The target was the 50S ribosome-binding protein YggL from Kingella: MMPIYHRSISNHRLKKLNSRQRKKFHLGEFTCLDFSVKGALLPKFHNTKSTTLFMDNLIDFIENHKIHMGGSIHLENGDFELIFDHKRTLTLQDKDLIINWLMKRYDVAQLVSSDLFNAYYGDVSAYEIYPHIHK

The starting design was a 64-residue minibinder: LAFDEGFDEEDALRRDPRRFRLRVENPQGEEMLFVLQRSTLEERRALVAALRAAGFPIQFLPPQ

Structure prediction before any mutation:
Amino acid sequence: MMPIYHRSISNHRLKKLNSRQRKKFHLGEFTCLDFSVKGALLPKFHNTKSTTLFMDNLIDFIENHKIHMGGSIHLENGDFELIFDHKRTLTLQDKDLIINWLMKRYDVAQLVSSDLFNAYYGDVSAYEIYPHIHK
Amino acid sequence: LAFDEGFDEEDALRRDPRRFRLRVENPQGEEMLFVLQRSTLEERRALVAALRAAGFPIQFLPPQ
């Protein structure tokens, strides 16, 4: 197995690259950030209709903010895993927007979220737990 | 397994440009909904290929 080390290129090496090279390798000003969430729906929403509605509502919301998403939801137990992306890069404001939307949902019971991570050179190291809201 | 004679996988891959949805059965027989929002045709093909290589039964969902 070949280890992939996610150490960023040093400032010295970044200064040697031109703008075209930094863009090609997604470095410096062309860094792309993603984040991921895991969660679950409340038990009364553990069915195909409700899980599909949740995903469709989420998709409609992020479309308005030019945010991309991939993920899955377990139809019978409501567990979901999602990764959010943006054409350029995600910001903390984008993450906060998505987290606040999920936290306000009537159907979400559990939510954890990663920090922003480098889409090309990073990985998820930890998830922050958000308190669920029962209604 | 009975197939609908009108099914066209390439059409299902292209049908909805905004979202791509699959129903997938995991090894325990539990059903998952996979979604790719704003995915390319190549990304959709790659997801389907990876799931099939892993041996997971797949159902393409209608657009909505």

The binder's second strand paired with the target strand running from His68 to His74, and with Leu75 just beyond. Alongside lay a target helix bearing hydrophobic Met55 and Ile59 and acidic Asp56, Asp60 and Glu63. Every structure and binding effect here was computed, not measured.

Trial 1 combined p.Val35Leu and p.Gln64Ala. The binder's Val35 had rested on target Met55 and paired backbones with Gly71, while its terminal Gln64 grazed target Asp56. The variant's predicted affinity was lower than the starting design's. No reliable pose emerged, and neither swap could be singled out.

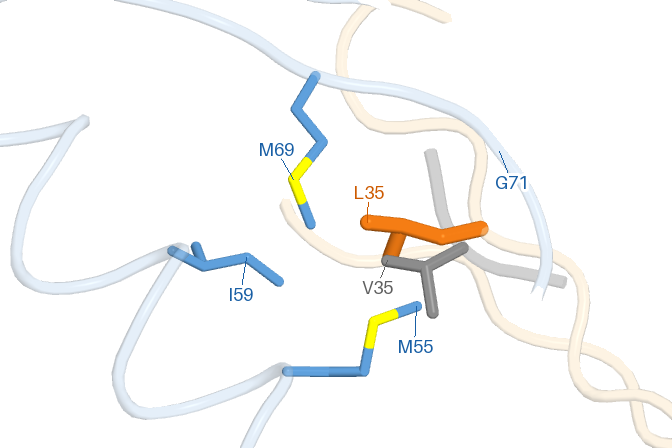
The p.Val35Leu swap near target Met55, Ile59 and Gly71, with the old side chain gray, the new one orange and target residues blue. Only one of the repeated predictions is pictured each time, with dashes for its possible hydrogen bonds; the description keeps to bonds found in a majority of the models.

Trial 2, p.Glu30Lys, reversed the charge of a second-strand residue that hydrogen-bonded to target His74. With it, the binder was predicted to hold the target less firmly. The pose became uncertain, perhaps because lysine cannot accept a hydrogen bond as glutamate can.

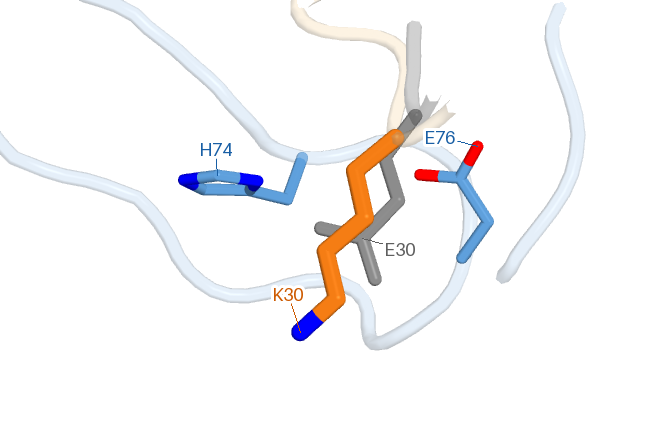
The p.Glu30Lys swap near target His74 and Glu76.

Trial 3, p.Leu33Val, shortened a second-strand side chain lying against target Ile73 and Leu75. What this did to modelled binding was weaken it. The binder could not be placed reliably; valine may have been too short for that hydrophobic patch.

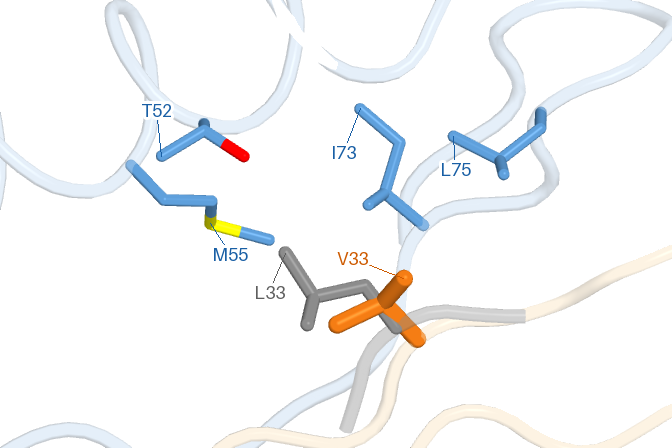
The p.Leu33Val swap near target Met55, Ile73 and Leu75.

Trial 4 made p.Gln37Asn, further along that strand, where glutamine touched target Ile59 and hydrogen-bonded to Glu63 and the Met69 backbone. The swap was expected to make binding tighter, and the variant became the working design. Asn37 kept the Met69 bonds, added one to the target's Ile67 backbone and leaned on His68, although it and binder Arg38 lost their links to Glu63. The shorter amide probably fitted the exposed backbone better.

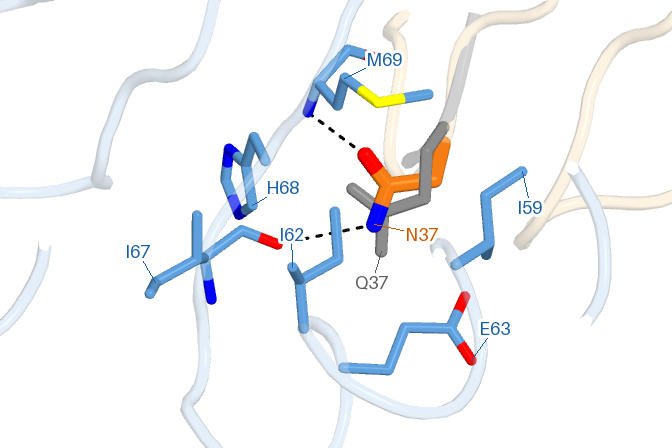
The p.Gln37Asn swap near target Glu63, Ile67, His68 and Met69.

Trial 5 paired p.Val35Arg with p.Asn37Phe, replacing the valine on target Met55 and Ile59 and the amide bonded to Ile67 and Met69. The predicted effect on binding was strongly detrimental, with no credible pose. Either a charge on the hydrophobic patch or a bulky ring unable to hydrogen-bond could have been responsible.

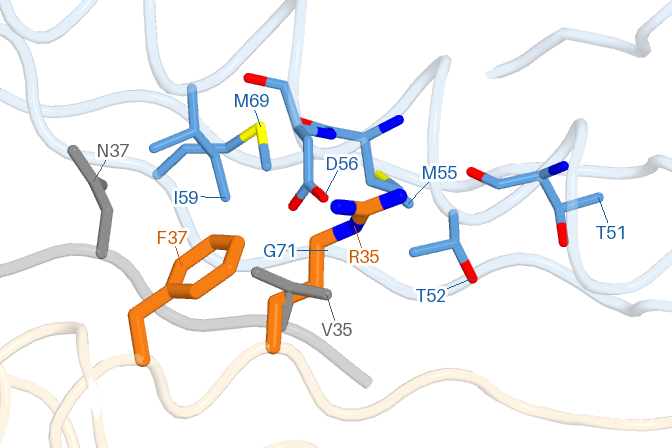
The p.Val35Arg and p.Asn37Phe swaps, laid onto the earlier pose, near target Met55, Ile59 and Met69.

Trial 6, p.Arg38Ala, trimmed a binder loop residue lying against target His68. Benchmarked against the working design, it ranked lower for predicted binding. Alanine still touched His68, but neighboring Asn37 traded its side-chain bonds to the target backbone for one to Glu63. Arginine may have helped position Asn37, besides complementing the acidic helix.

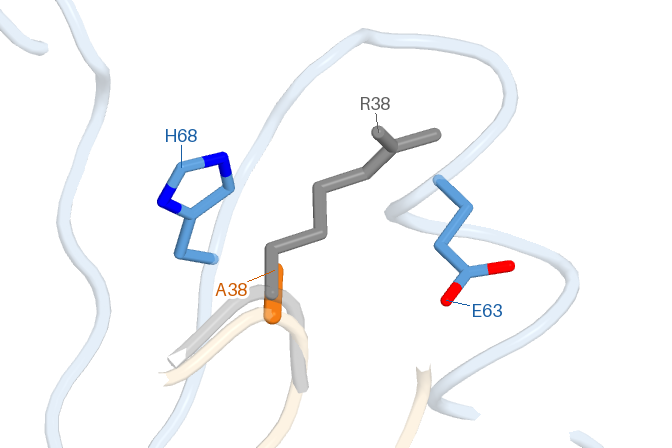
The p.Arg38Ala swap near target Glu63 and His68.

Trial 7 introduced p.Met32Arg in the second strand, where methionine touched only target His74. Predicted affinity was higher, and the swap was kept. Arg32 lay along target Ser72, Ile73 and His74, hydrogen-bonding to Ser72 and the Asp79 backbone. Binder Asn37 and Arg38 regained Glu63, while Glu30 lost its His74 bond. Arginine's long stem and hydrogen-donating tip seemed well matched to this polar face.

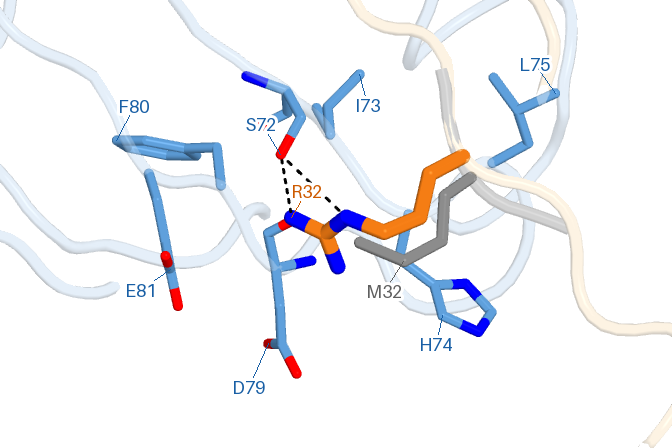
The p.Met32Arg swap near target Ser72, His74 and Asp79.

Trial 8 combined p.Arg32Val and p.Asn37Arg, replacing the side chains bonded to target Ser72 and Asp79 and to Glu63, Ile67 and Met69. The binder was predicted to hold the target far less firmly. No dependable pose remained, plausibly because both polar anchors were disturbed at once.

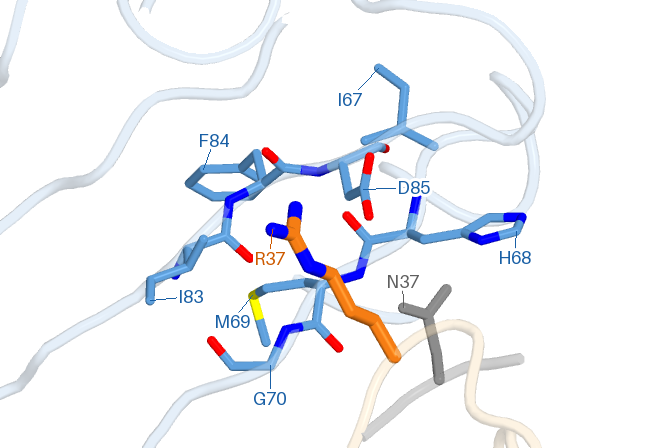
The p.Asn37Arg swap, laid onto the earlier pose, near target Ile67, His68 and Met69.

Trial 9 tried p.Leu33Ile, where leucine now contacted target Thr52, Met55, Ile73 and Leu75. The swap weakened modelled binding. Isoleucine preserved the backbone pairing with Ile73 but packed only against Leu75. Like valine, it branches close to the backbone, which probably cost it reach toward the helix.

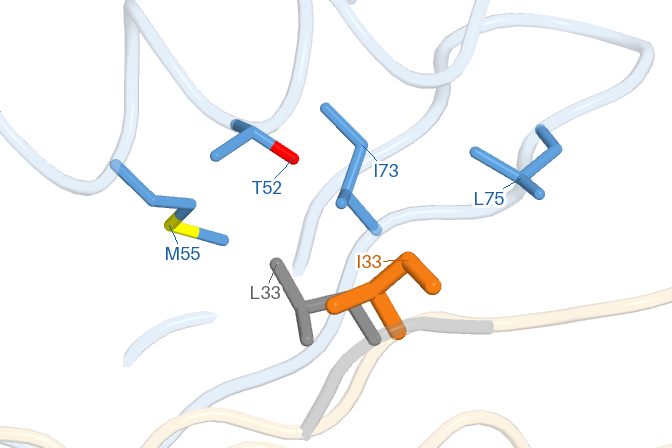
The p.Leu33Ile swap near target Thr52, Met55, Ile73 and Leu75.

Trial 10 put p.Leu33Phe at that same patch, together with p.Arg19Ile in the first strand, where arginine touched target Ile59 and formed salt bridges with Asp56 and Asp60. The pair was expected to make binding much weaker. Ile19 retained only Ile59, and Phe33 exchanged target Thr52 and Met55 for Thr48 and Thr51. Lost polar contacts, an oversized ring or both could explain this.

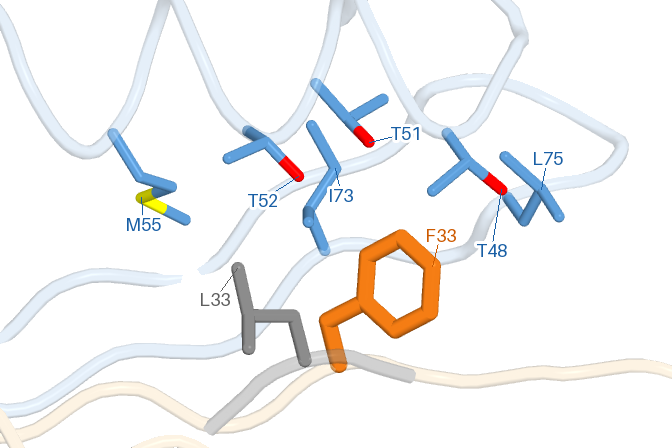
The p.Leu33Phe swap near target Thr48, Thr51, Met55 and Leu75.

Trial 11 joined p.Arg23Ile, at a first-strand position touching target Leu75, with p.Arg32Lys, at the one bonded to Ser72 and Asp79. The computed effect on binding was detrimental. Ile23 still met Leu75, whereas Lys32 lay against Ile73 and His74 without hydrogen bonds. Lysine seemed a poor substitute for arginine's broad tip, though the loss of Arg23 may also have mattered.

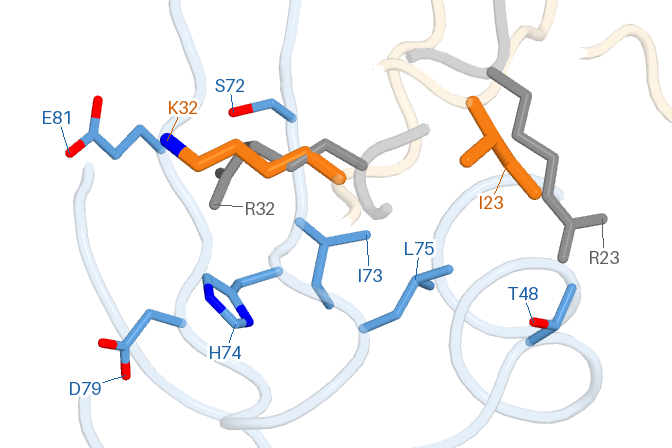
The p.Arg23Ile and p.Arg32Lys swaps near target Ser72, His74, Leu75 and Asp79.

Trial 12 combined p.Glu31Lys, at a residue pairing backbones with target Leu75, and p.Asn37Arg, at the amide bonded to Glu63, Ile67 and Met69. It ranked far below the working design for predicted binding and had no trustworthy pose. Sharing Arg37 with trial 8 made that residue suspect, but it was never tested alone.

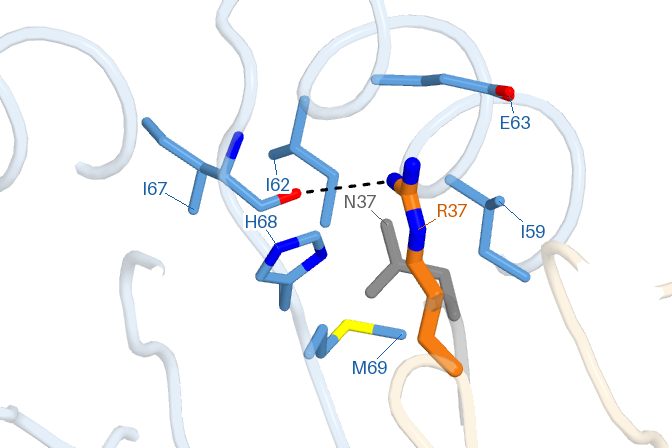
The p.Asn37Arg swap near target Glu63, Ile67 and Met69.

Trial 13 made p.Arg19His and p.Pro57Ala. The arginine had touched target Ile59 and bridged to Asp56 and Asp60; the third-strand proline had no steady target contact. Predicted affinity was higher, and both swaps were carried forward. His19 stayed on Ile59 and hydrogen-bonded to Glu63, while binder Gln64 bonded to target Asp56. Ala57 remained out of contact. Histidine may have fitted the helix better, or removing proline may have eased the strand, but the salt bridges were evidently dispensable.

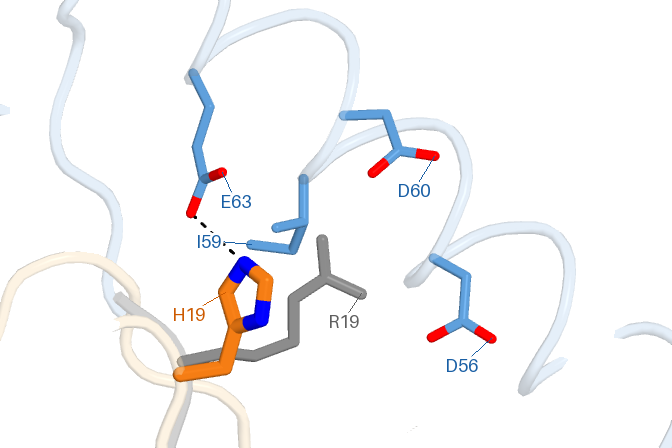
The p.Arg19His swap near target Asp56, Ile59, Asp60 and Glu63.

Trial 14 paired p.Arg23Met, beside target Leu75, with p.Asn37Glu, where asparagine nestled against Ile59, Glu63 and His68 and bonded to Ile67 and Met69. The binder's modelled hold on the target was far less firm. Met23 kept Leu75, but Glu37 lost Ile67 and brought a negative charge close to Glu63. Repulsion was a plausible cause, although the swaps were not separated.

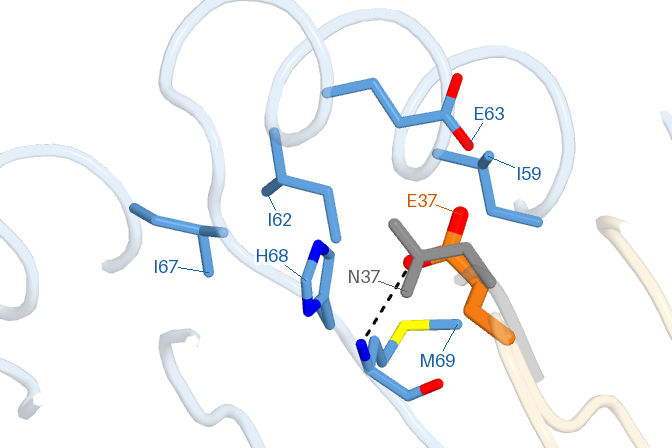
The p.Asn37Glu swap near target Glu63, Ile67 and Met69.

Trial 15, p.Glu5Thr, altered a binder loop residue with no steady target contact. It left predicted binding about as it was and was not kept. Threonine also stayed clear of the target, and a new salt bridge between binder Arg21 and target Asp56 brought no evident benefit.

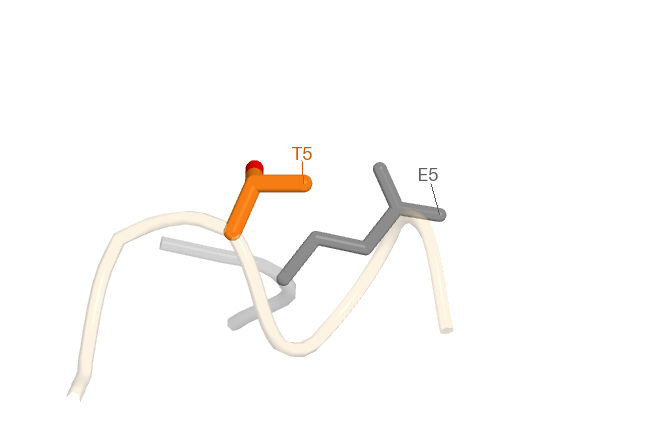
The p.Glu5Thr swap, with no target residue close enough to draw.

Trial 16, p.Val24Thr, changed a first-strand residue that likewise lacked steady target contact. The swap was expected to make binding tighter and joined the working design. Thr24 made no steady contact either, and binder Gln64 lost its hydrogen bond to target Asp56, so the contacts did not explain the gain.

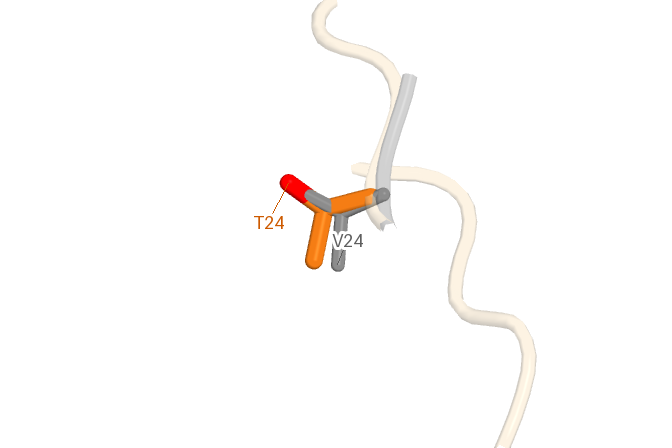
The p.Val24Thr swap, with no target residue close enough to draw.

Trial 17 combined p.Glu30Arg, at a residue now only brushing target His74, with p.Asn37Asp, at the amide bonded to Ile67 and Met69. The predicted effect on binding was severely detrimental, and the pose was unreliable. Aspartate matches asparagine in size but cannot donate its hydrogen bonds and would sit near acidic Glu63. Arg30 could also have contributed, given trial 2.

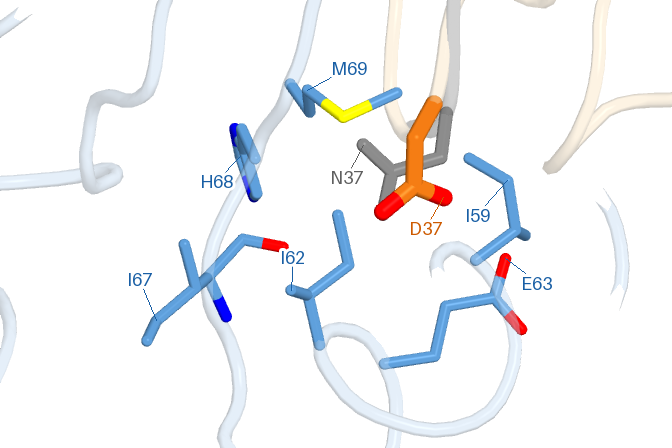
The p.Asn37Asp swap, laid onto the earlier pose, near target Glu63, Ile67 and Met69.

Trial 18 made p.Arg23Asp alone, replacing the side chain resting on target Leu75. Against the working design, it ranked far lower for predicted binding. Asp23 scarcely reached Leu75, and binder Leu33 lost target Thr52. A short, charged group probably could not cover the leucine as arginine's stem had.

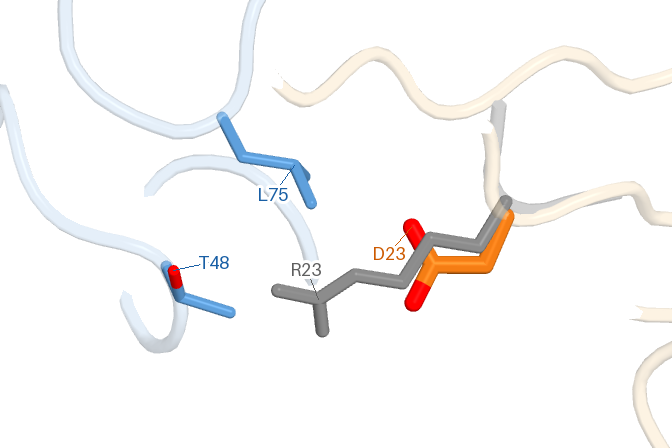
The p.Arg23Asp swap near target Thr48 and Leu75.

The best design overall came from trial 16 and carried p.Arg19His, p.Val24Thr, p.Met32Arg, p.Gln37Asn and p.Pro57Ala. It had a confidently modelled interface and far better predicted binding than the start.

Its sequence was: LAFDEGFDEEDALRRDPRHFRLRTENPQGEERLFVLNRSTLEERRALVAALRAAGFAIQFLPPQ

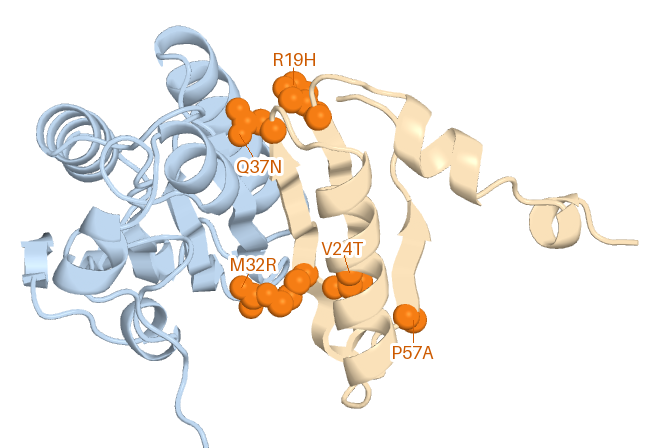
The final complex, with the target pale blue, the binder pale orange and side chains that differ from the start as orange spheres.

The predictions favored a binder strand, residues 31 to 37, pairing with the target backbone at Leu75, Ile73, Gly71 and Met69. Its hydrophobic contacts were best served by Leu33, reaching target Thr52, Met55, Ile73 and Leu75, and Val35, on Met55 and Ile59. Its polar anchors were Arg32, bonding to target Ser72 and Asp79, and the small neutral amide of Asn37, bonding to the Ile67 and Met69 backbone. Around these, the models favored the long side chains of Arg23 over target Leu75 and Arg38 beside His68, and accommodated His19 against Ile59 and Glu63.

They argued against early-branching side chains at binder position 33, aspartate at 23, lysine at 30 and alanine at 38. On the weaker evidence of paired swaps, they also disfavored charge or bulk at 37, larger residues at 33 and 35, and giving up arginine at 32.